The target is an RNA polymerase sigma-70 region 4 domain-containing protein from Candidatus Blackburnbacteria, possibly a single domain of it.

Target sequence: MNQVDLAALTIYHDLITTLRERGYTEAESAEIFANLTAQAEMEVVEELISKLTDEQLAKLRDLPENATGEEIASHMGIDGEEVDSVRAQKVTQLLSELAPVIDAGDDQTV

Starting antibody Fv, numbered sequentially along each chain: VH: EVQLVESGGGLVKPGGSLKLSCAASGFTFSRYSMSWVRQTPEKRLEWVAMILYDGSEKYYPDSVKGRFTISRDNAKNTLYLQMSSLRSEDTAMYYCARVGTLYYLGYWGQGTLVTVSA VL: DIQMTQSPASQSASLGESVTITCLASQTVNSELAWYQQKPGKSPQLLIYAASTLADGVPSRFSGSGSGTKFSFKISSLQAEDFVSYYCQQLSSYPFTFGGGTKLEIK

This is the structural model for those sequences.
Amino acid sequence: MNQVDLAALTIYHDLITTLRERGYTEAESAEIFANLTAQAEMEVVEELISKLTDEQLAKLRDLPENATGEEIASHMGIDGEEVDSVRAQKVTQLLSELAPVIDAGDDQTV
Amino acid sequence: EVQLVESGGGLVKPGGSLKLSCAASGFTFSRYSMSWVRQTPEKRLEWVAMILYDGSEKYYPDSVKGRFTISRDNAKNTLYLQMSSLRSEDTAMYYCARVGTLYYLGYWGQGTLVTVSA
Amino acid sequence: DIQMTQSPASQSASLGESVTITCLASQTVNSELAWYQQKPGKSPQLLIYAASTLADGVPSRFSGSGSGTKFSFKISSLQAEDFVSYYCQQLSSYPFTFGGGTKLEIK
Repeated sequence: MNQVDLAALTIYHDLITTLRERGYTEAESAEIFANLTAQAEMEVVEELISKLTDEQLAKLRDLPENATGEEIASHMGIDGEEVDSVRAQKVTQLLSELAPVIDAGDDQTV
Repeated sequence: EVQLVESGGGLVKPGGSLKLSCAASGFTFSRYSMSWVRQTPEKRLEWVAMILYDGSEKYYPDSVKGRFTISRDNAKNTLYLQMSSLRSEDTAMYYCARVGTLYYLGYWGQGTLVTVSA
Repeated sequence: DIQMTQSPASQSASLGESVTITCLASQTVNSELAWYQQKPGKSPQLLIYAASTLADGVPSRFSGSGSGTKFSFKISSLQAEDFVSYYCQQLSSYPFTFGGGTKLEIK
């Protein structure tokens, strides 16, 4: 909760800026952003769950099935900075797969 | 194909000024942020400046802030670096580079040499 | 500023061997790290970005790994053209600092 920039939020902001630079429409950018964030959050949740002890797994029964990574981390006492780091890594990896398409998608064909 | 060609390097005395240019072709220049990176005689690489695609934001390390100004002319597909108050430690090969997604530098020019010597 | 400590500064090896180069960041850069190759008299060329993703056209004998503060770059089955210089760069926060470089020399 400190004023340290959350790495994942910075990466998302940079993605939106880059998509605007490359000439993506707002609708196209929103779809790319929504798909990326949904995939990244699912991978964050999977990573956090994979580290749980049996005691911690039992505590997850108090959470809804669609709990966010933050909700899981808070429930488990996991450092918010660790969650931010994991999310930044997942977003960076997913973006690395998209980067050739984004950078190749400049308007050279017009 | 993407091409970047730097020019404007030369010999200048300490305290002097020099303006570098980078001519871009093979891509839509106005859709990419651009950067300058320098390489010292000791072969160290130093990031020097970045400018957003539309020129709206410019970024510098403390070592050059206030002395160097990055700029661009999107109508001429040209990137610039105005250097002033030059010091001997500014002696380097200066490269322009195209900034990709995640800020990696996928395309570099051949460089232009700046020598700052009494 | 994030300091990038690259080691070794120079490394000797023979054709067909493998080498590993390391970069240490003074604070986390998550996975926002690139590796560049520079041949004598040429500009740097991107090999790897996002710590482990090979740039287009880069041979599979090059690989990168790591996250956080420690990163490795490995060349398997060294070819004659690989005996040049290599640099890492963090891209997590301004200023985007480089490692000091590694010169790879043929034994």

Nothing here is measured; every structure and every effect on binding is a prediction.

The first mutant combines heavy-chain G100->N with light-chain Y49->M, and the pair reduces predicted affinity for the target. In the starting design, which serves as the reference, G100 of CDR-H3 lies at the edge of contact with target R22 and D103. Framework residue Y49 rests against target S96 and A99 and hydrogen-bonds to the S96 backbone. The mutant cannot be placed reliably. Crowding at the former glycine or loss of the tyrosine's hydrogen bond could be responsible.

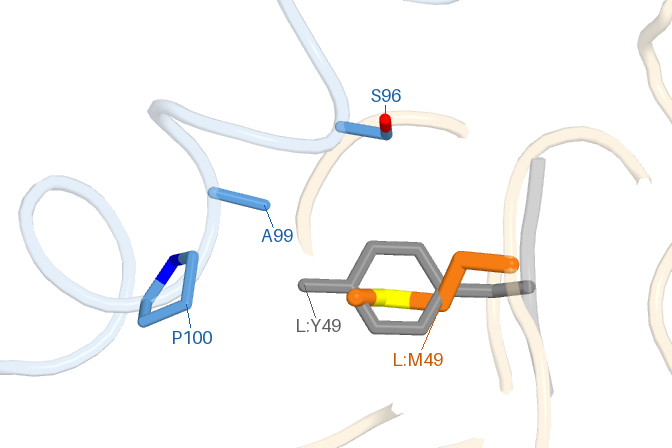
Light-chain Y49->M near target S96, A99 and P100, with the old side chain gray, the new one orange and target residues blue. Here and below, any dashes link polar atoms that lie close in one sampled model; the text follows the consensus of the predictions, so the two can differ.

The heavy-chain G100->E form is predicted to perform far worse than the reference. No dependable binding geometry emerges. Glycine takes up minimal room and permits unusual backbone angles, so a glutamate may strain the loop as well as bring negative charge toward target D103.

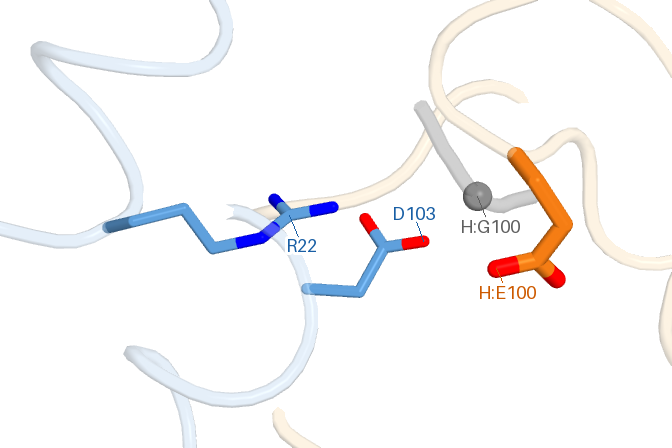
Heavy-chain G100->E with target R22 and D103.

Relative to the reference, heavy-chain G100->E together with light-chain E32->Q seems to disfavor complex formation in the model. Here the structure is interpretable: E100 sits close to the like charge of target D103, and heavy-chain Y104 loses its hydrogen bond to that aspartate. In CDR-L1, Q32 lies against target I11 as the glutamate does. The penalty is smaller than with G100->E alone and probably stems from the disturbance around D103.

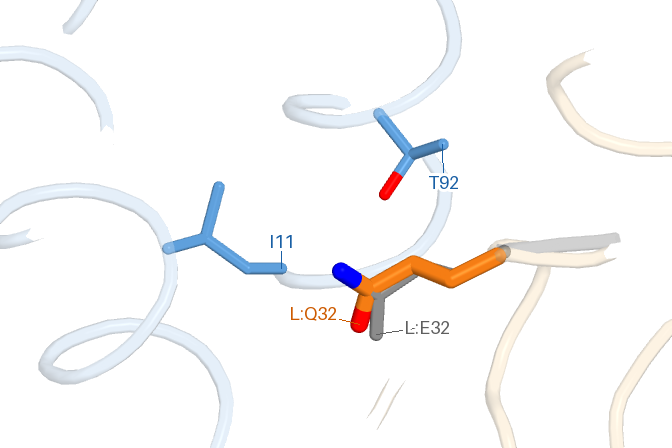
Light-chain E32->Q with target I11 and T92.

When light-chain E32->Q alone is introduced into the reference, predicted binding improves. Both side chains contact target I11, so the contacts do not explain the gain. A plausible reason is that a neutral amide is easier than a carboxylate to strip of water beside a hydrophobic residue, and is not repelled by this acidic target. This mutant becomes the reference.

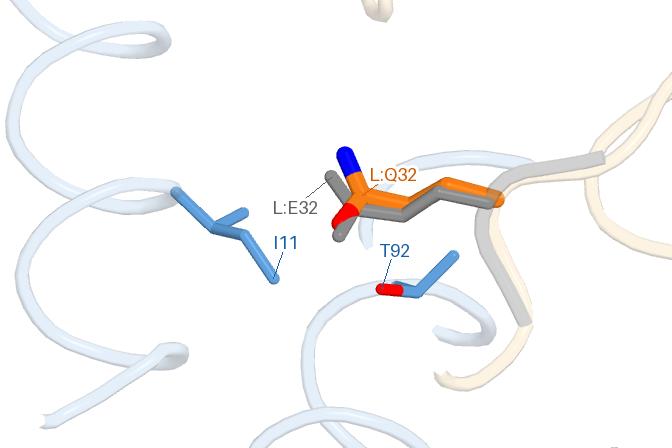
Light-chain E32->Q beside target I11 and T92.

Per the model, heavy-chain T101->N with light-chain S31->K probably impairs recognition severely. In the reference, T101 of CDR-H3 nestles against target L95 and A99 and hydrogen-bonds to target D103 through both backbone and side chain. S31 of CDR-L1 contacts target T92. The mutant's position is uncertain and the two effects cannot be separated, although asparagine lacks the methyl group that suits threonine to a partly hydrophobic site.

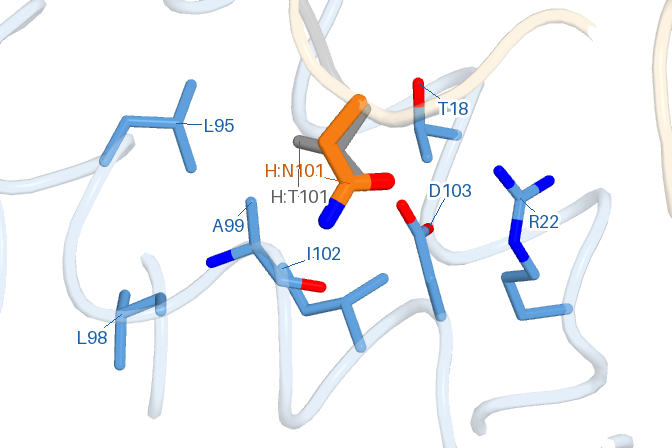
Heavy-chain T101->N, laid onto the earlier design's pose, among target T18, R22, L95, A99, I102 and D103.

With heavy-chain T101->K, the binder is expected to grip the target much less well. The model finds no convincing complex. Lysine could in principle pair with target D103, but its long, charged side chain probably fits poorly where threonine meets target L95 and A99.

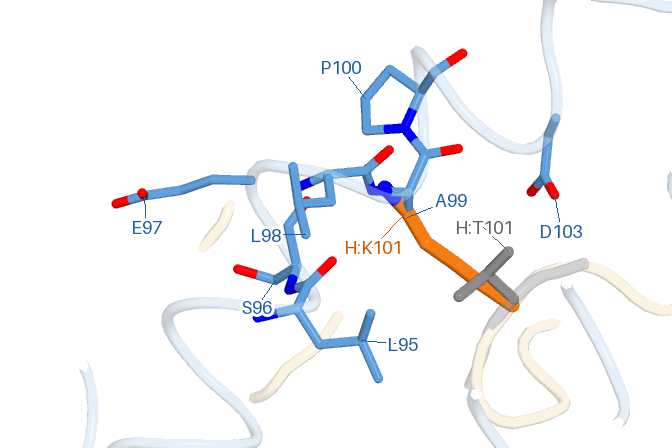
Heavy-chain T101->K, laid onto the earlier design's pose, near target L95, S96, A99 and D103.

The light-chain Y49->R substitution is about neutral with respect to predicted affinity. Arginine preserves the tyrosine's contact with target S96 and its hydrogen bond to that residue's backbone. It also reaches target P100, while light-chain A50 gains a contact with target T92. A long hydrogen-bond donor can apparently stand in for the ring, but the added contacts bring no clear benefit, and the reference keeps Y49.

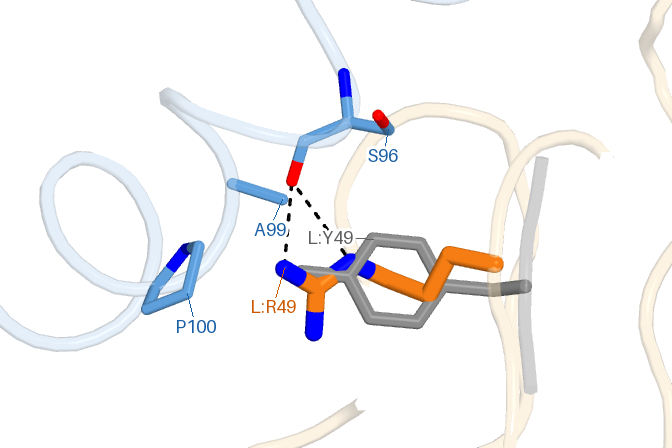
Light-chain Y49->R with target S96, A99 and P100.

The form carrying heavy-chain R31->E and Y32->H performs far worse than the reference in the prediction. In the reference, R31 of CDR-H1 lies against target E21, R22 and D106, with a backbone hydrogen bond to R22 and a salt bridge to D106. Y32 contacts target R22 and D106 and hydrogen-bonds to the target D103 backbone. The mutant has no well-defined placement. Charge reversal among acidic neighbors is a likely liability, though the smaller histidine ring may also contribute.

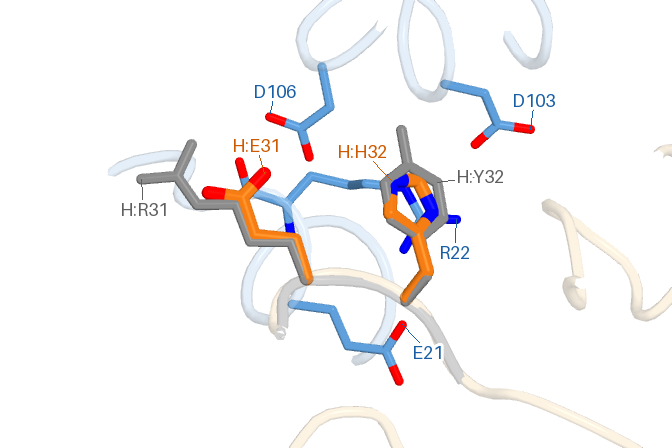
Heavy-chain R31->E and Y32->H, laid onto the earlier design's pose, with target E21, R22, D103 and D106.

Light-chain N30->F combined with Q32->A seems to strongly disfavor the modelled complex. These CDR-L1 positions contact target A88 and I11, respectively, in the reference, and their new contacts cannot be established. Alanine may be too short to cover I11, or phenylalanine may be poorly accommodated.

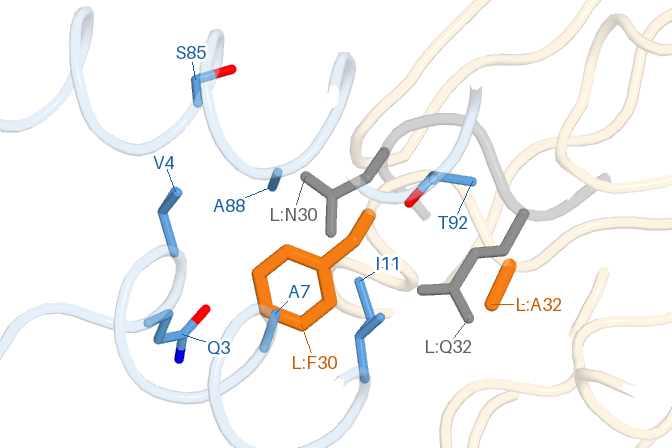
Light-chain N30->F and Q32->A near target A7, I11, S85, A88 and T92.

When heavy-chain Y32->N and light-chain N30->F are introduced, predicted binding declines sharply. The model again fails to settle on an arrangement. Asparagine removes the broad ring that lies against target R22, but because N30->F is also present, the loss cannot be assigned to either chain.

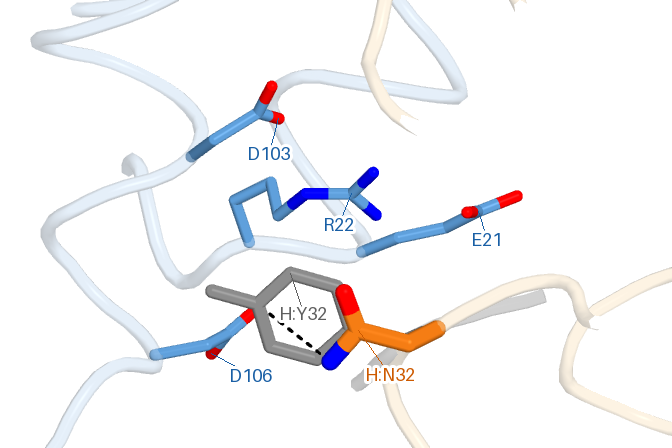
Heavy-chain Y32->N with target E21, R22, D103 and D106.

Per the model, heavy-chain T101->I with light-chain S31->Q probably does serious harm to recognition. No trustworthy structure results. Isoleucine retains threonine's branching but adds bulk and lacks the hydroxyl that bonds to target D103. Glutamine may also be too long for the serine's place beside target T92.

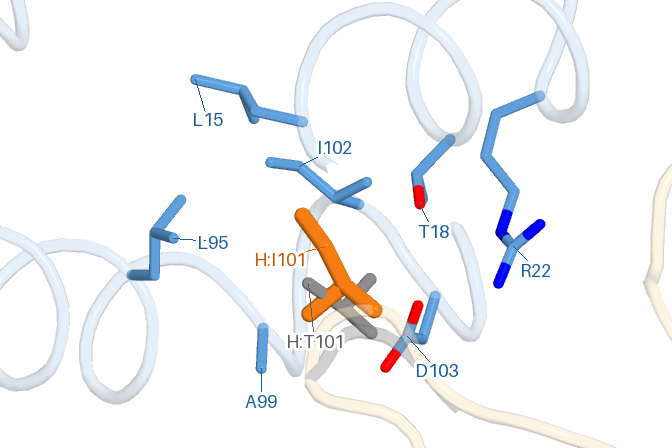
Heavy-chain T101->I among target L15, T18, R22, L95, A99, I102 and D103.

With heavy-chain F27->N and Y32->L, the binder's predicted grip is far weaker. F27 only grazes target Q108, but a phenylalanine here commonly supports the fold of CDR-H1. Leucine keeps hydrophobic character at position 32 without offering a flat face to target R22. Either change could matter, and the mutant's orientation is too uncertain to tell.

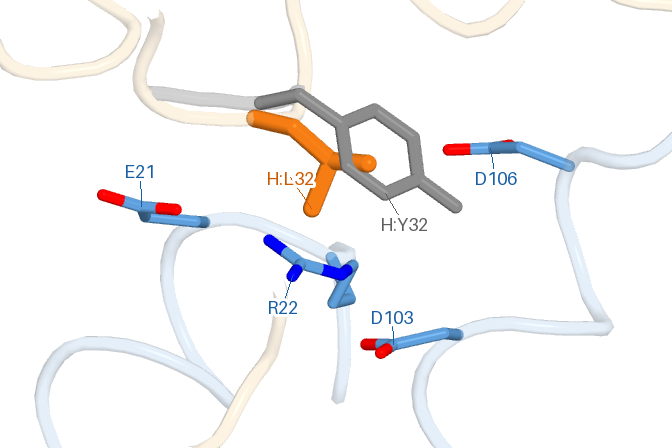
Heavy-chain Y32->L, laid onto the earlier design's pose, with target E21, R22, D103 and D106.

The double substitution of heavy-chain Y32->F and light-chain N30->Y enhances predicted affinity. F32 gives up the tyrosine's hydrogen bond and its contact with target D106, but keeps a ring against target R22 and lies against target D103. Y30 extends the asparagine's contact with target A88 to include target A7 and S85, small residues that leave room for a ring. This wider coverage may explain the gain, although neither change is tested alone. The hydroxyl of heavy-chain Y32 appears dispensable in this setting, and both changes enter the reference.

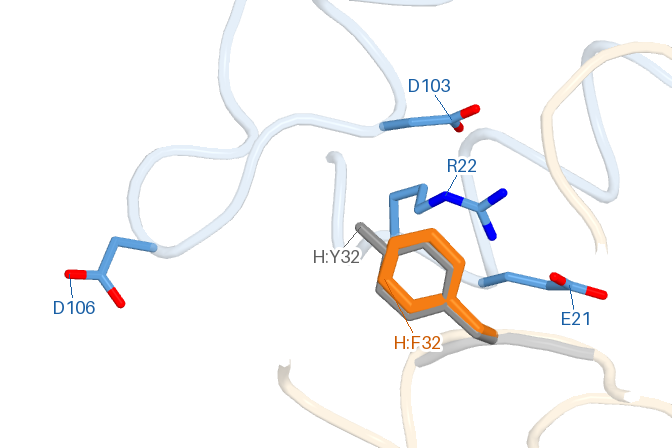
Heavy-chain Y32->F with target E21, R22, D103 and D106.

The form with heavy-chain Y103->K and Y104->K is predicted to perform better than the reference. In the reference, heavy-chain Y103 contacts and hydrogen-bonds to target D14, while Y104 rests on target A99 and hydrogen-bonds to target D103. The lysines replace these interactions with salt bridges to the same aspartates. Charge complementarity apparently outweighs the lost aromatic packing, though each lysine's share is unknown. Both are carried forward.

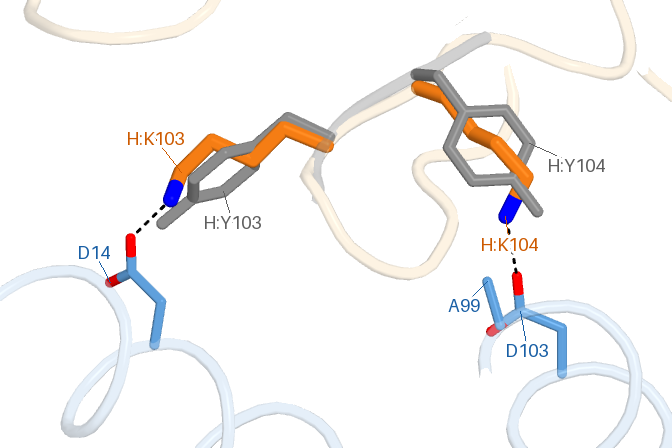
Heavy-chain Y103->K and Y104->K with target D14, A99 and D103.

Relative to this reference, heavy-chain T101->R seems to strongly disfavor complex formation in the model. The threonine's packing on target L95 and A99 and its hydrogen bonds to target D103 give way to an unresolved interface. As with lysine here, a nearby aspartate is apparently not enough to compensate for a poor fit, and T101 stays.

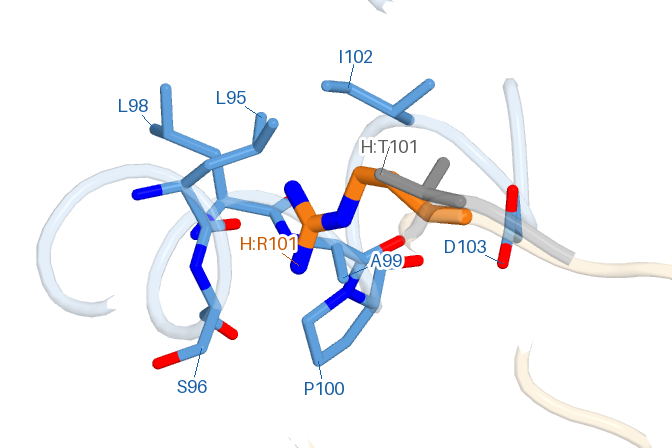
Heavy-chain T101->R, laid onto the earlier design's pose, near target L95, A99, I102 and D103.

The best design carries heavy-chain Y32->F, Y103->K and Y104->K with light-chain N30->Y and E32->Q. It is predicted to bind far better than the starting design, through a confidently modelled interface.

Final sequence: VH: EVQLVESGGGLVKPGGSLKLSCAASGFTFSRFSMSWVRQTPEKRLEWVAMILYDGSEKYYPDSVKGRFTISRDNAKNTLYLQMSSLRSEDTAMYYCARVGTLKKLGYWGQGTLVTVSA VL: DIQMTQSPASQSASLGESVTITCLASQTVYSQLAWYQQKPGKSPQLLIYAASTLADGVPSRFSGSGSGTKFSFKISSLQAEDFVSYYCQQLSSYPFTFGGGTKLEIK

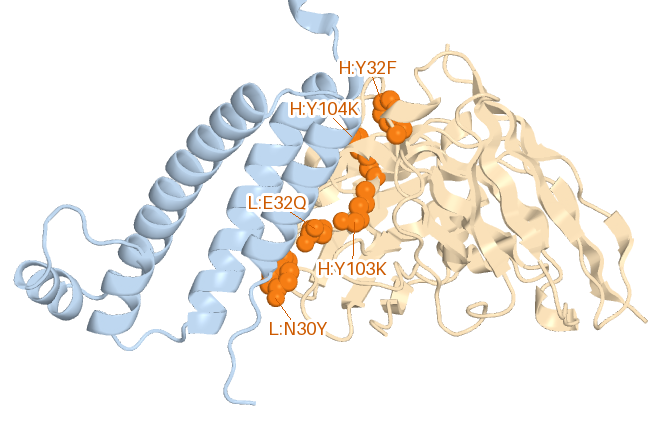
The whole final complex, with the target pale blue, the binder pale orange and side chains that differ from the start as orange spheres.

Against this largely helical, acidic surface, the predictions favor a CDR-H3 that combines a compact center with positive charge beside it. Heavy-chain G100 and T101 are best retained: every mutant altering either fares worse, and threonine both fits against target L95 and A99 and bonds to target D103. Heavy-chain L102 adds packing on target T92, L95 and S96, and lysines at heavy-chain 103 and 104 pair with target D14 and D103.

Around target E21 and R22, the favored arrangement has heavy-chain R31 and a phenylalanine or tyrosine at 32, supported by heavy-chain S33 and Y53, which remain untested. On the light chain, the predictions favor neutral glutamine at 32 against target I11 and, as part of a paired change, tyrosine at 30 over target A7, S85 and A88. Light-chain 49 accepts tyrosine or arginine, both donors to the target S96 backbone. The features to avoid are acidic side chains near target I11 or D103, long ones at heavy-chain 101 and, less certainly, loss of the six-membered ring at heavy-chain 32.